Target, the two-component response regulator CiaR from Lactobacillales (possibly a single domain): MRIQALLKRSGKLNDNSITYGDIQVNLATNSTLVDGQEVELLGKEFDLLVYFLQNQNVILPKTQIFDRLWGFDSDTTVSVVEVYISKIRKKLKETKFTSNLQTIRSVGYILKDVD

Starting antibody Fv: VH: EVQLQESGPSLVKPSQTLSLTCSVTGDSNKRYVWSWIRKFPGNKLEYMGYILSKGVTFYHPSLKSRISITRDTSKNQYYLQLNSVTTEDTATYYCASGLSRVWGAGTTVTVSS VL: DIVLTQSPATLSVTPGDSVSLSCRASQSVSSQLHWYQQKSHESPRLLIKYASKLLSGIPSRFSGSGSGTDFTLSINSVETEDFGMYFCQQASINSITFGGGTKLEIK

Predicted starting complex, target first:
Amino acid sequence: MRIQALLKRSGKLNDNSITYGDIQVNLATNSTLVDGQEVELLGKEFDLLVYFLQNQNVILPKTQIFDRLWGFDSDTTVSVVEVYISKIRKKLKETKFTSNLQTIRSVGYILKDVD
Amino acid sequence: EVQLQESGPSLVKPSQTLSLTCSVTGDSNKRYVWSWIRKFPGNKLEYMGYILSKGVTFYHPSLKSRISITRDTSKNQYYLQLNSVTTEDTATYYCASGLSRVWGAGTTVTVSS
Amino acid sequence: DIVLTQSPATLSVTPGDSVSLSCRASQSVSSQLHWYQQKSHESPRLLIKYASKLLSGIPSRFSGSGSGTDFTLSINSVETEDFGMYFCQQASINSITFGGGTKLEIK
């Protein structure tokens, strides 16, 4: 644990970034850039983006997203997933993320590879 | 339209701290990424680092022990501090908006005894 | 560390010639490759972002292509104002590096 924290602080976290089109994410600082400019994603918004970026070309059911980000001990329902999808679509409009994030009706979502 | 202007000393002695200021005008955007980049004699460019709106920084690994990027939002100014300079730090220093979209005019700093 | 290798280091041409400048990455950068021009006594200027997206105000004689490790900046019919240094850059949130540059000069 402490060795990982020291490596993160030393700048050896180049492997902890994710790039998707014009979106760039730093997992160590929870930072998001779009076309080199900062976009503020808060809490679950950031977690949701990262979950999709780590699971490209995979159908993610709404219940699976909910369990991953909120867990079954949460005091909310699966419908919160749709709210957060809407929030990040607005903040990331005009990006490849939003154009490539497809709704699978009655199931969930799939983020296509940027290619 | 964003305009950037670097200021600071043109000559710094070895082992001293280089301090530069970037003054920004023409920008009312609330979401800023502000960068420092330098160009060595011989036309080699090095990206030094950036600062985000909440003070989160990124530094080039080779500079991490010596560099500090800070800001004063009330003055719309961004600062570079580079400690323990050597003659190898002689370069033209630029500030830039975004990761490197719009560049300032640059300021040449010579490190010499 | 991602190393960008630009070739040739110097390219001497007559105005009207068409040229291609190469940038090769040591590992895949997908399309996260950008091209800058720096004329003598000026600041660098972004020409092309994301390998092939020409910025507004840049003449259409400039174009970019490539993905992964091999990238090309092309200038169709070089004009006298095009002489100067050209740099490629890969940029991510945690890794930003420049190529060594290609000098485009008059023959």

The site combines short strands with acidic loops. Initially, the heavy chain meets target T29, L33, E38 and E40, while the light chain covers target L13, T19, G21, D22, Q24 to N26, S31, L33 and D35. Numbering runs sequentially along each chain. All structures and binding outcomes here are computed, not measured. Each mutant is built from and compared with the incumbent, the best design so far.

## Mutant 1

Heavy-chain L52→N ranks far worse. The CDR-H2 leucine rests against target E38, and with asparagine no reliable binding arrangement emerges. Glutamate has a nonpolar stem, which leucine probably covers better than a polar amide does.

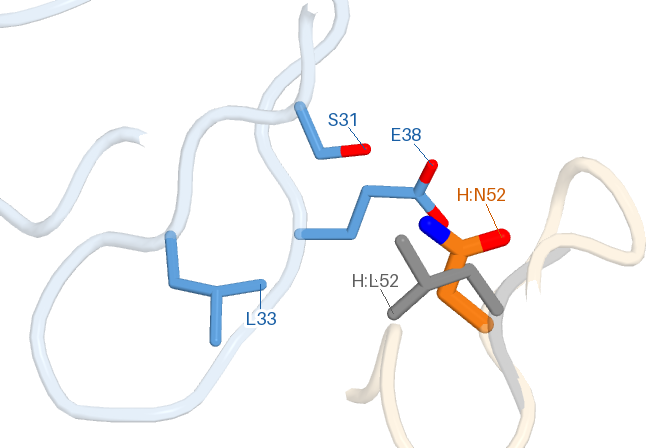
Heavy-chain L52→N near target S31, L33 and E38, with the old side chain gray, the new orange and target residues blue. These views use one predicted model apiece and draw its polar contacts as dashes; the text follows the consensus of the predictions, so the two can differ.

## Mutant 2

Heavy-chain Y32→R/V56→S is predicted to be damaging. Y32, in CDR-H1, has no consistent target partner, while V56, in CDR-H2, touches target T29. The mutant cannot be placed confidently. Serine offers less nonpolar surface, but either edit could be responsible.

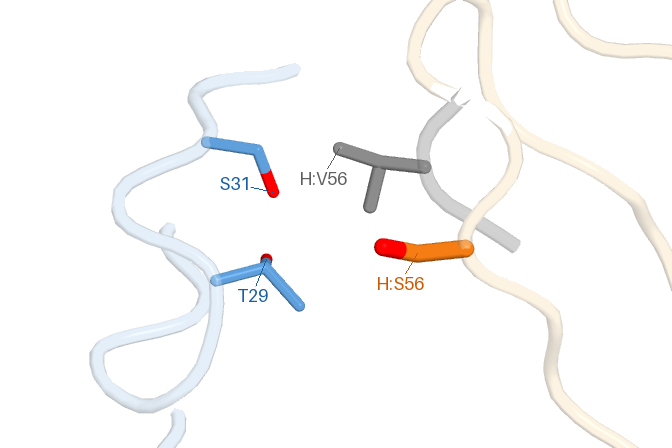
Heavy-chain V56→S beside target T29 and S31.

## Mutant 3

With heavy-chain L99→P, the design ranks worse. This CDR-H3 leucine lies against target L33, and the mutant's pose is uncertain. Proline may both shorten that hydrophobic contact and constrain the loop.

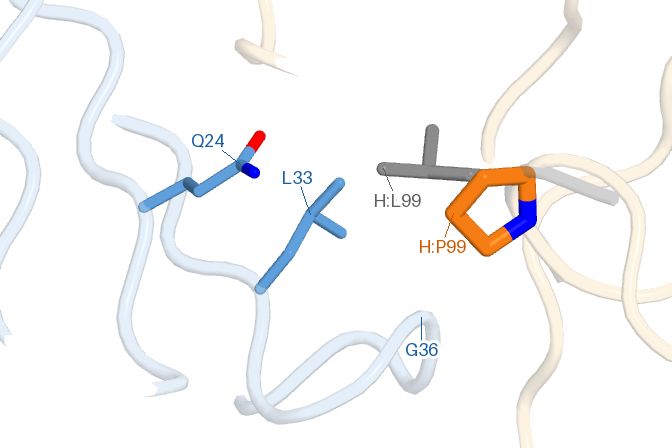
Heavy-chain L99→P with target Q24, L33 and G36.

## Mutant 4

Light-chain S92→G/N94→D is predicted to be tolerated, ranking about level. In CDR-L3, position 92 remains marginal, while position 94 trades a hydrogen bond to the target L13 backbone for glancing contact with N16 and N26. The pose shifts, and heavy-chain K54 loses its salt bridge to target E40. The contacts do not explain why these losses cost so little. The incumbent stays.

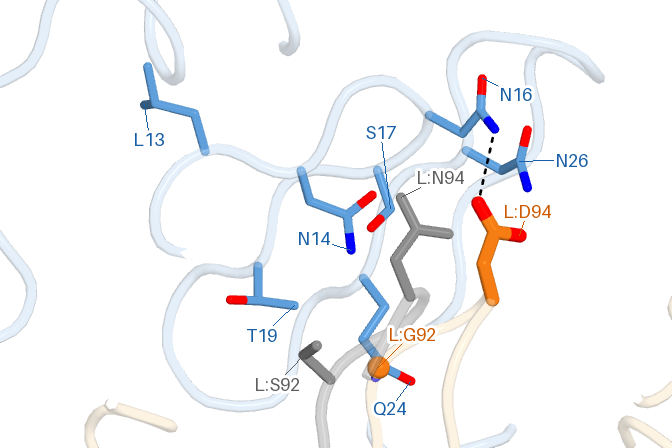
Light-chain S92→G/N94→D with target residues including L13, N16, Q24 and N26.

## Mutant 5

Light-chain I93→T ranks better and becomes the incumbent. Isoleucine lies across target Q24, V25, N26, S31 and L33, its backbone hydrogen-bonded to Q24. In a shifted pose, threonine instead meets target N14 and D15. A small polar side chain plausibly suits that loop, though the contacts alone do not explain the gain.

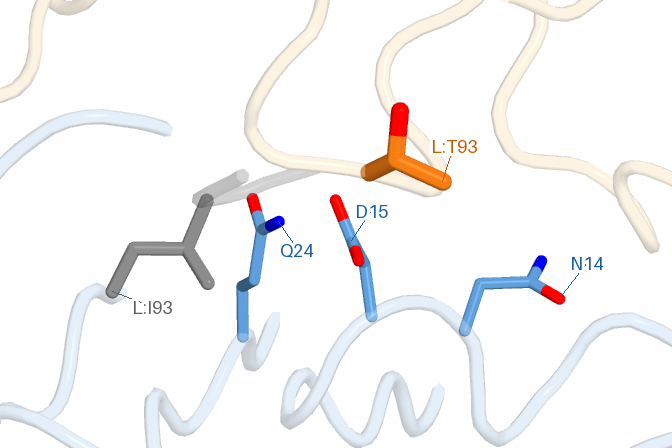
Light-chain I93→T with target N14, D15 and Q24.

## Mutant 6

Heavy-chain L52→V is predicted to be severely damaging. Leucine's contact with target E38 gives way to an unresolved pose. Valine is also nonpolar, but shorter and branched nearer the backbone, so reach and shape seem to matter too.

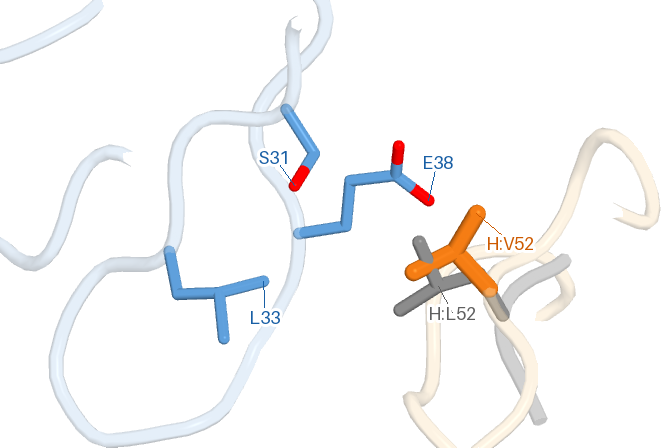
Heavy-chain L52→V near target S31, L33 and E38.

## Mutant 7

Heavy-chain L52→S ranks far worse. Serine still touches target E38 and adds a hydrogen bond to it. Elsewhere, light-chain hydrogen bonds rearrange, and heavy-chain L99 leaves target L33. Taken with asparagine and valine, this suggests that a polar bond cannot replace leucine's nonpolar bulk.

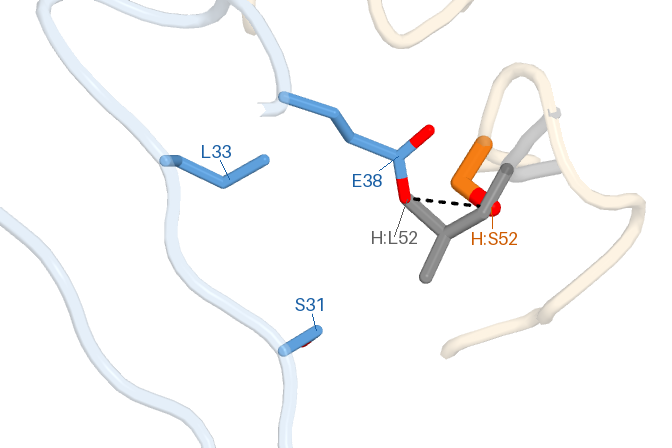
Heavy-chain L52→S near target S31, L33 and E38.

## Mutant 8

Heavy-chain V56→I/G98→F is predicted to be advantageous, and both edits are carried forward. Isoleucine keeps the contact with target T29. In CDR-H3, glycine only grazes target G36, whereas phenylalanine covers both G36 and L33. Heavy-chain V33 switches from target L33 to E38 and loses its backbone bond to G36, while heavy-chain L99 gains target D35. The ring plausibly fills empty space, but neither edit is tested alone.

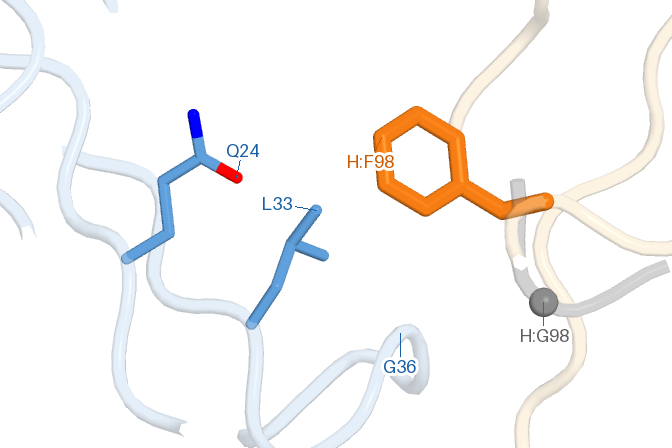
Heavy-chain G98→F with target Q24, L33 and G36.

## Mutant 9

Heavy-chain K30→Y/L99→K with light-chain S95→R ranks far worse. Beforehand, K30 has no stable partner, L99 lies against target D35 and G36, and S95 brushes target D15. Afterwards, no dependable pose is found. Positive charges near aspartates do not guarantee a gain, although the harmful edit cannot be singled out.

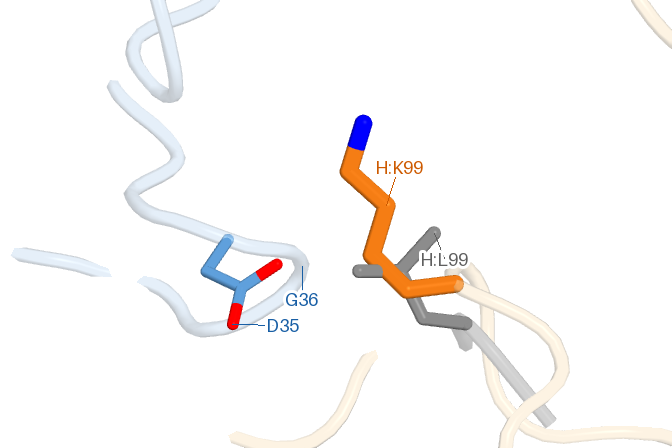
Heavy-chain L99→K beside target D35 and G36.

## Mutant 10

Combining heavy-chain R31→Y/I56→F with light-chain T93→Y is predicted to be strongly damaging. R31, in CDR-H1, bonds backbone to backbone with target E38, I56 touches target T29, and T93 meets target N14 and D15. The mutant has no trustworthy placement. Any of the new aromatic rings might crowd the interface.

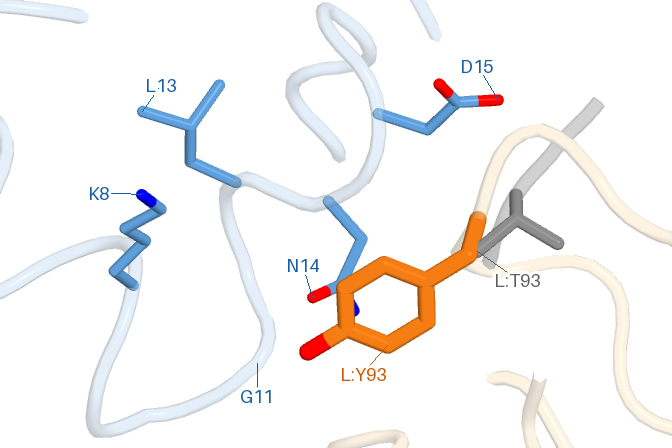
Light-chain T93→Y with target residues including L13, N14 and D15.

## Mutant 11

Heavy-chain R31→Y/Y32→N with light-chain K49→R ranks far worse. Tyrosine 31 loses the backbone bond to target E38 and only skims Q37. Position 32, previously just brushing target Q37, now touches Q37 and E38 and bonds to the E38 backbone. Framework position 49 keeps its salt bridge to target D35, but light-chain S92 releases target N14. Altered backbone pairing may contribute, though no edit is isolated.

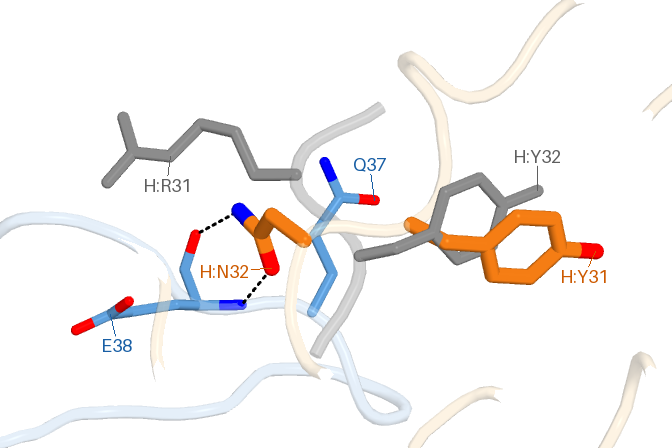
Heavy-chain R31→Y/Y32→N beside target Q37 and E38.

## Mutant 12

Heavy-chain N29→M is predicted to be damaging. Neither side chain at this CDR-H1 position steadily touches the target. Heavy-chain Y32 gains contact with target Q37, and light-chain N94 bonds to the target D15 backbone. These contacts leave the loss unexplained; an effect on loop shape is possible.

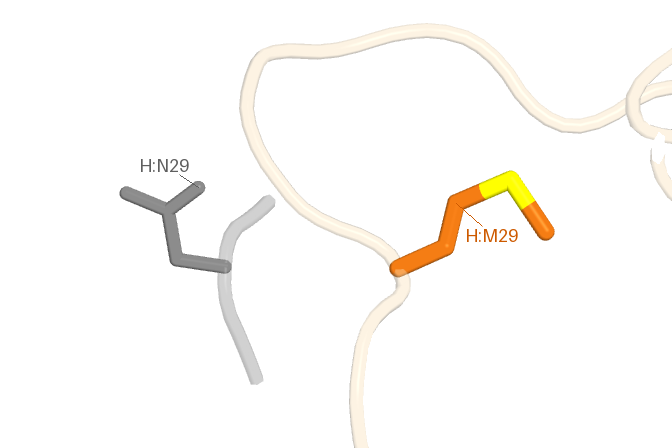
Heavy-chain N29→M, with no target residue near enough to draw.

## Mutant 13

Shortening a CDR-L1 side chain with light-chain Q32→N ranks worse. Contact with target T19 survives, but the hydrogen bond to the G21 backbone disappears, probably because asparagine cannot reach. Light-chain Y50 and S92 also lose their bonds to target D35 and N14, respectively.

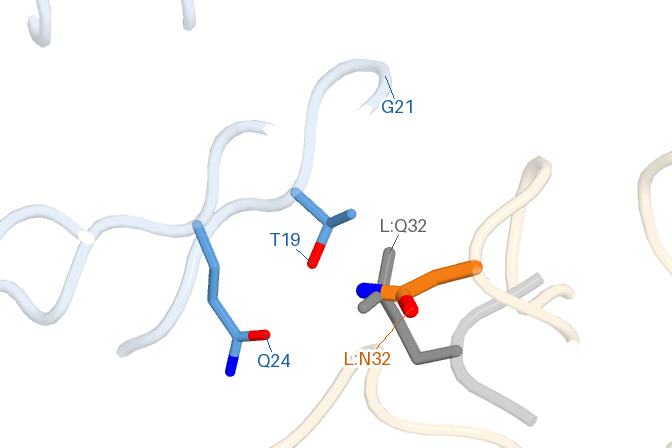
Light-chain Q32→N with target T19, G21 and Q24.

## Mutant 14

Light-chain S92→L is predicted to be damaging. Serine hydrogen-bonds to target N14; leucine, lacking a hydroxyl, only brushes N14, S17, T19 and Q24. Light-chain Q27, S28 and A91 lose their bonds to target N14, S10 and Q24, respectively. In this pose, serine seems to support a wider polar network.

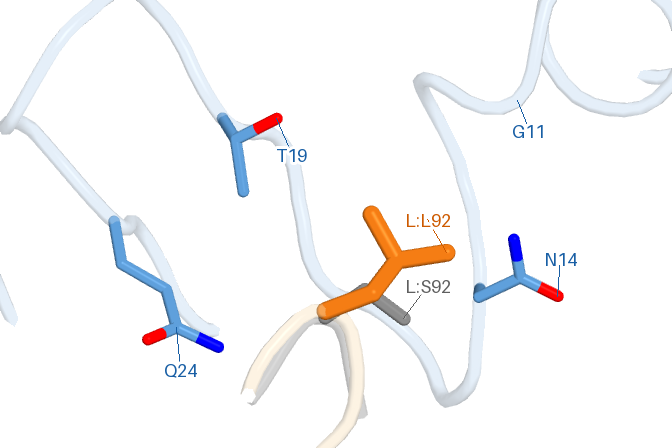
Light-chain S92→L with target G11, N14, T19 and Q24.

## Mutant 15

Together, light-chain Q32→N/S92→L rank far worse. The bonds to target G21 and N14 both vanish. N32 only grazes target T19 and Q24, while L92 settles against T19. Light-chain T93 also leaves target N14, and light-chain Y50 loses its bond to target D35. The separate penalties appear to accumulate.

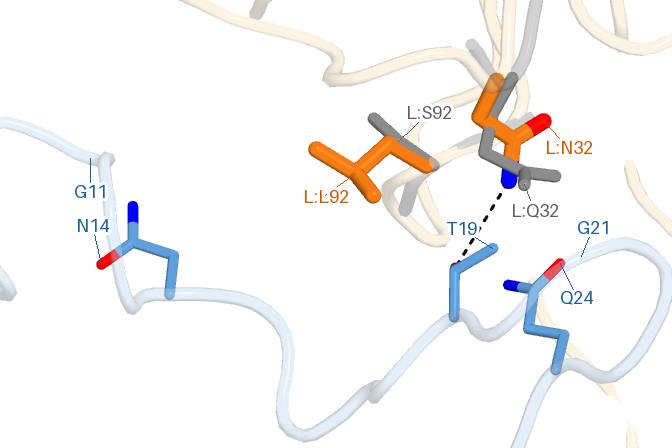
Light-chain Q32→N/S92→L with target G11, N14, T19, G21 and Q24.

## Mutant 16

Heavy-chain F58→Q with light-chain Y50→K ranks worse. In CDR-H2, position 58 keeps target T29 but loses N26. In CDR-L2, lysine forms a salt bridge to target D22, replacing tyrosine's contact with D22 and hydrogen bond to D35. Heavy-chain F98 leaves target G36, and light-chain Q32 releases target G21. The new charge pair apparently cannot offset the combined losses.

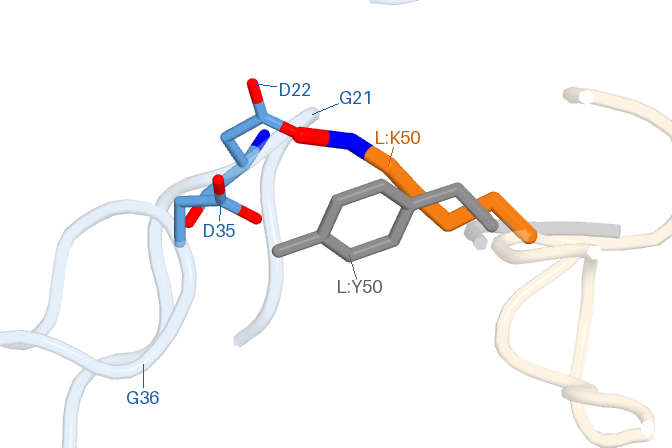
Light-chain Y50→K with target G21, D22, D35 and G36.

## Mutant 17

Light-chain Q32→N/S92→L/T93→I is predicted to be advantageous and becomes the incumbent. N32 and L92 give up the bonds to target G21 and N14 and touch the target only lightly. Position 93 leaves target N14 and D15, regains its backbone bond to Q24, and lies across Q24, V25, N26 and L33.

Only isoleucine separates this design from mutant 15, so it accounts for the reversal in this background. Yet threonine ranks better in mutant 5. A plausible reading is that threonine depends on the polar network around target N14, while isoleucine finds other support on the strands.

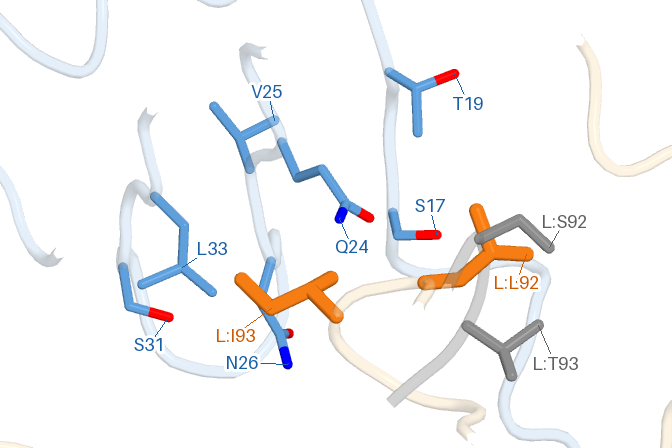
Light-chain S92→L/T93→I with target residues including Q24, V25, N26 and L33.

## Mutant 18

On the new incumbent, heavy-chain N29→M ranks worse again. The position still has no lasting target contact. Heavy-chain L99 gains target G36, while heavy-chain R31 loses target Q37. An indirect effect on CDR-H1 would fit both results.

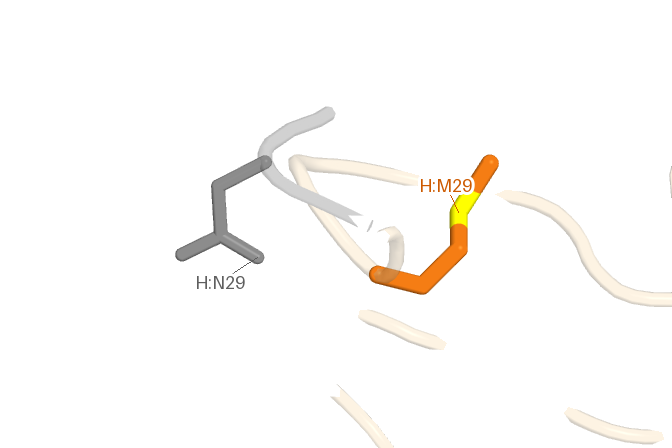
Heavy-chain N29→M, with no target residue within drawing range.

## The resulting design

Mutant 17 is the best overall, ranking far better than the start, with a confidently predicted interface. It carries heavy-chain V56→I/G98→F and light-chain Q32→N/S92→L, with light-chain I93 restored.

Final sequence: VH: EVQLQESGPSLVKPSQTLSLTCSVTGDSNKRYVWSWIRKFPGNKLEYMGYILSKGITFYHPSLKSRISITRDTSKNQYYLQLNSVTTEDTATYYCASFLSRVWGAGTTVTVSS VL: DIVLTQSPATLSVTPGDSVSLSCRASQSVSSNLHWYQQKSHESPRLLIKYASKLLSGIPSRFSGSGSGTDFTLSINSVETEDFGMYFCQQALINSITFGGGTKLEIK

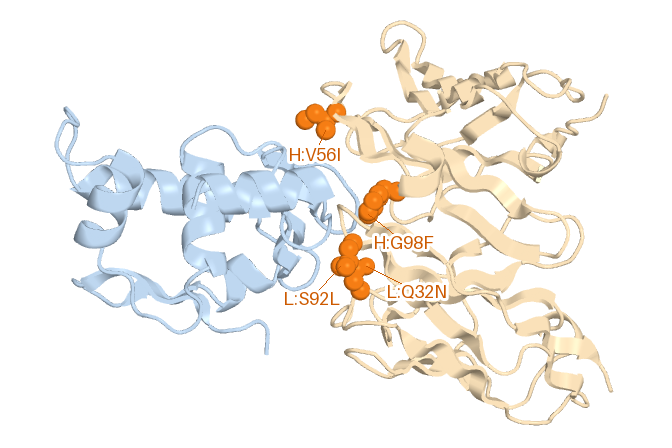
The final complex, with the target pale blue, the binder pale orange and side chains differing from the start as orange spheres.

## What CiaR wants from a binder

The predictions favor nonpolar contacts bordered by polar ones. Heavy-chain L52 against target E38 is the clearest preference. Heavy-chain I56 at target T29 and F98 over target L33 and G36 are favored as a pair. Light-chain I93 covers target Q24 to N26 and L33 when accompanied by light-chain N32 and L92.

Around them, the model pairs target D35 with heavy-chain L99 and R101 and light-chain K49 and Y50, and target E40 with heavy-chain K54. Heavy-chain R31 and S53 hydrogen-bond to target E38, and the light-chain A91 and I93 backbones to target Q24.

The predictions disfavor smaller or polar residues at heavy-chain 52, proline at heavy-chain 99, methionine at heavy-chain 29, and light-chain N32 or L92 alongside T93. Combinations adding several aromatic rings or new positive charges also fare poorly. Light-chain positions 32, 92 and 93 are best chosen together.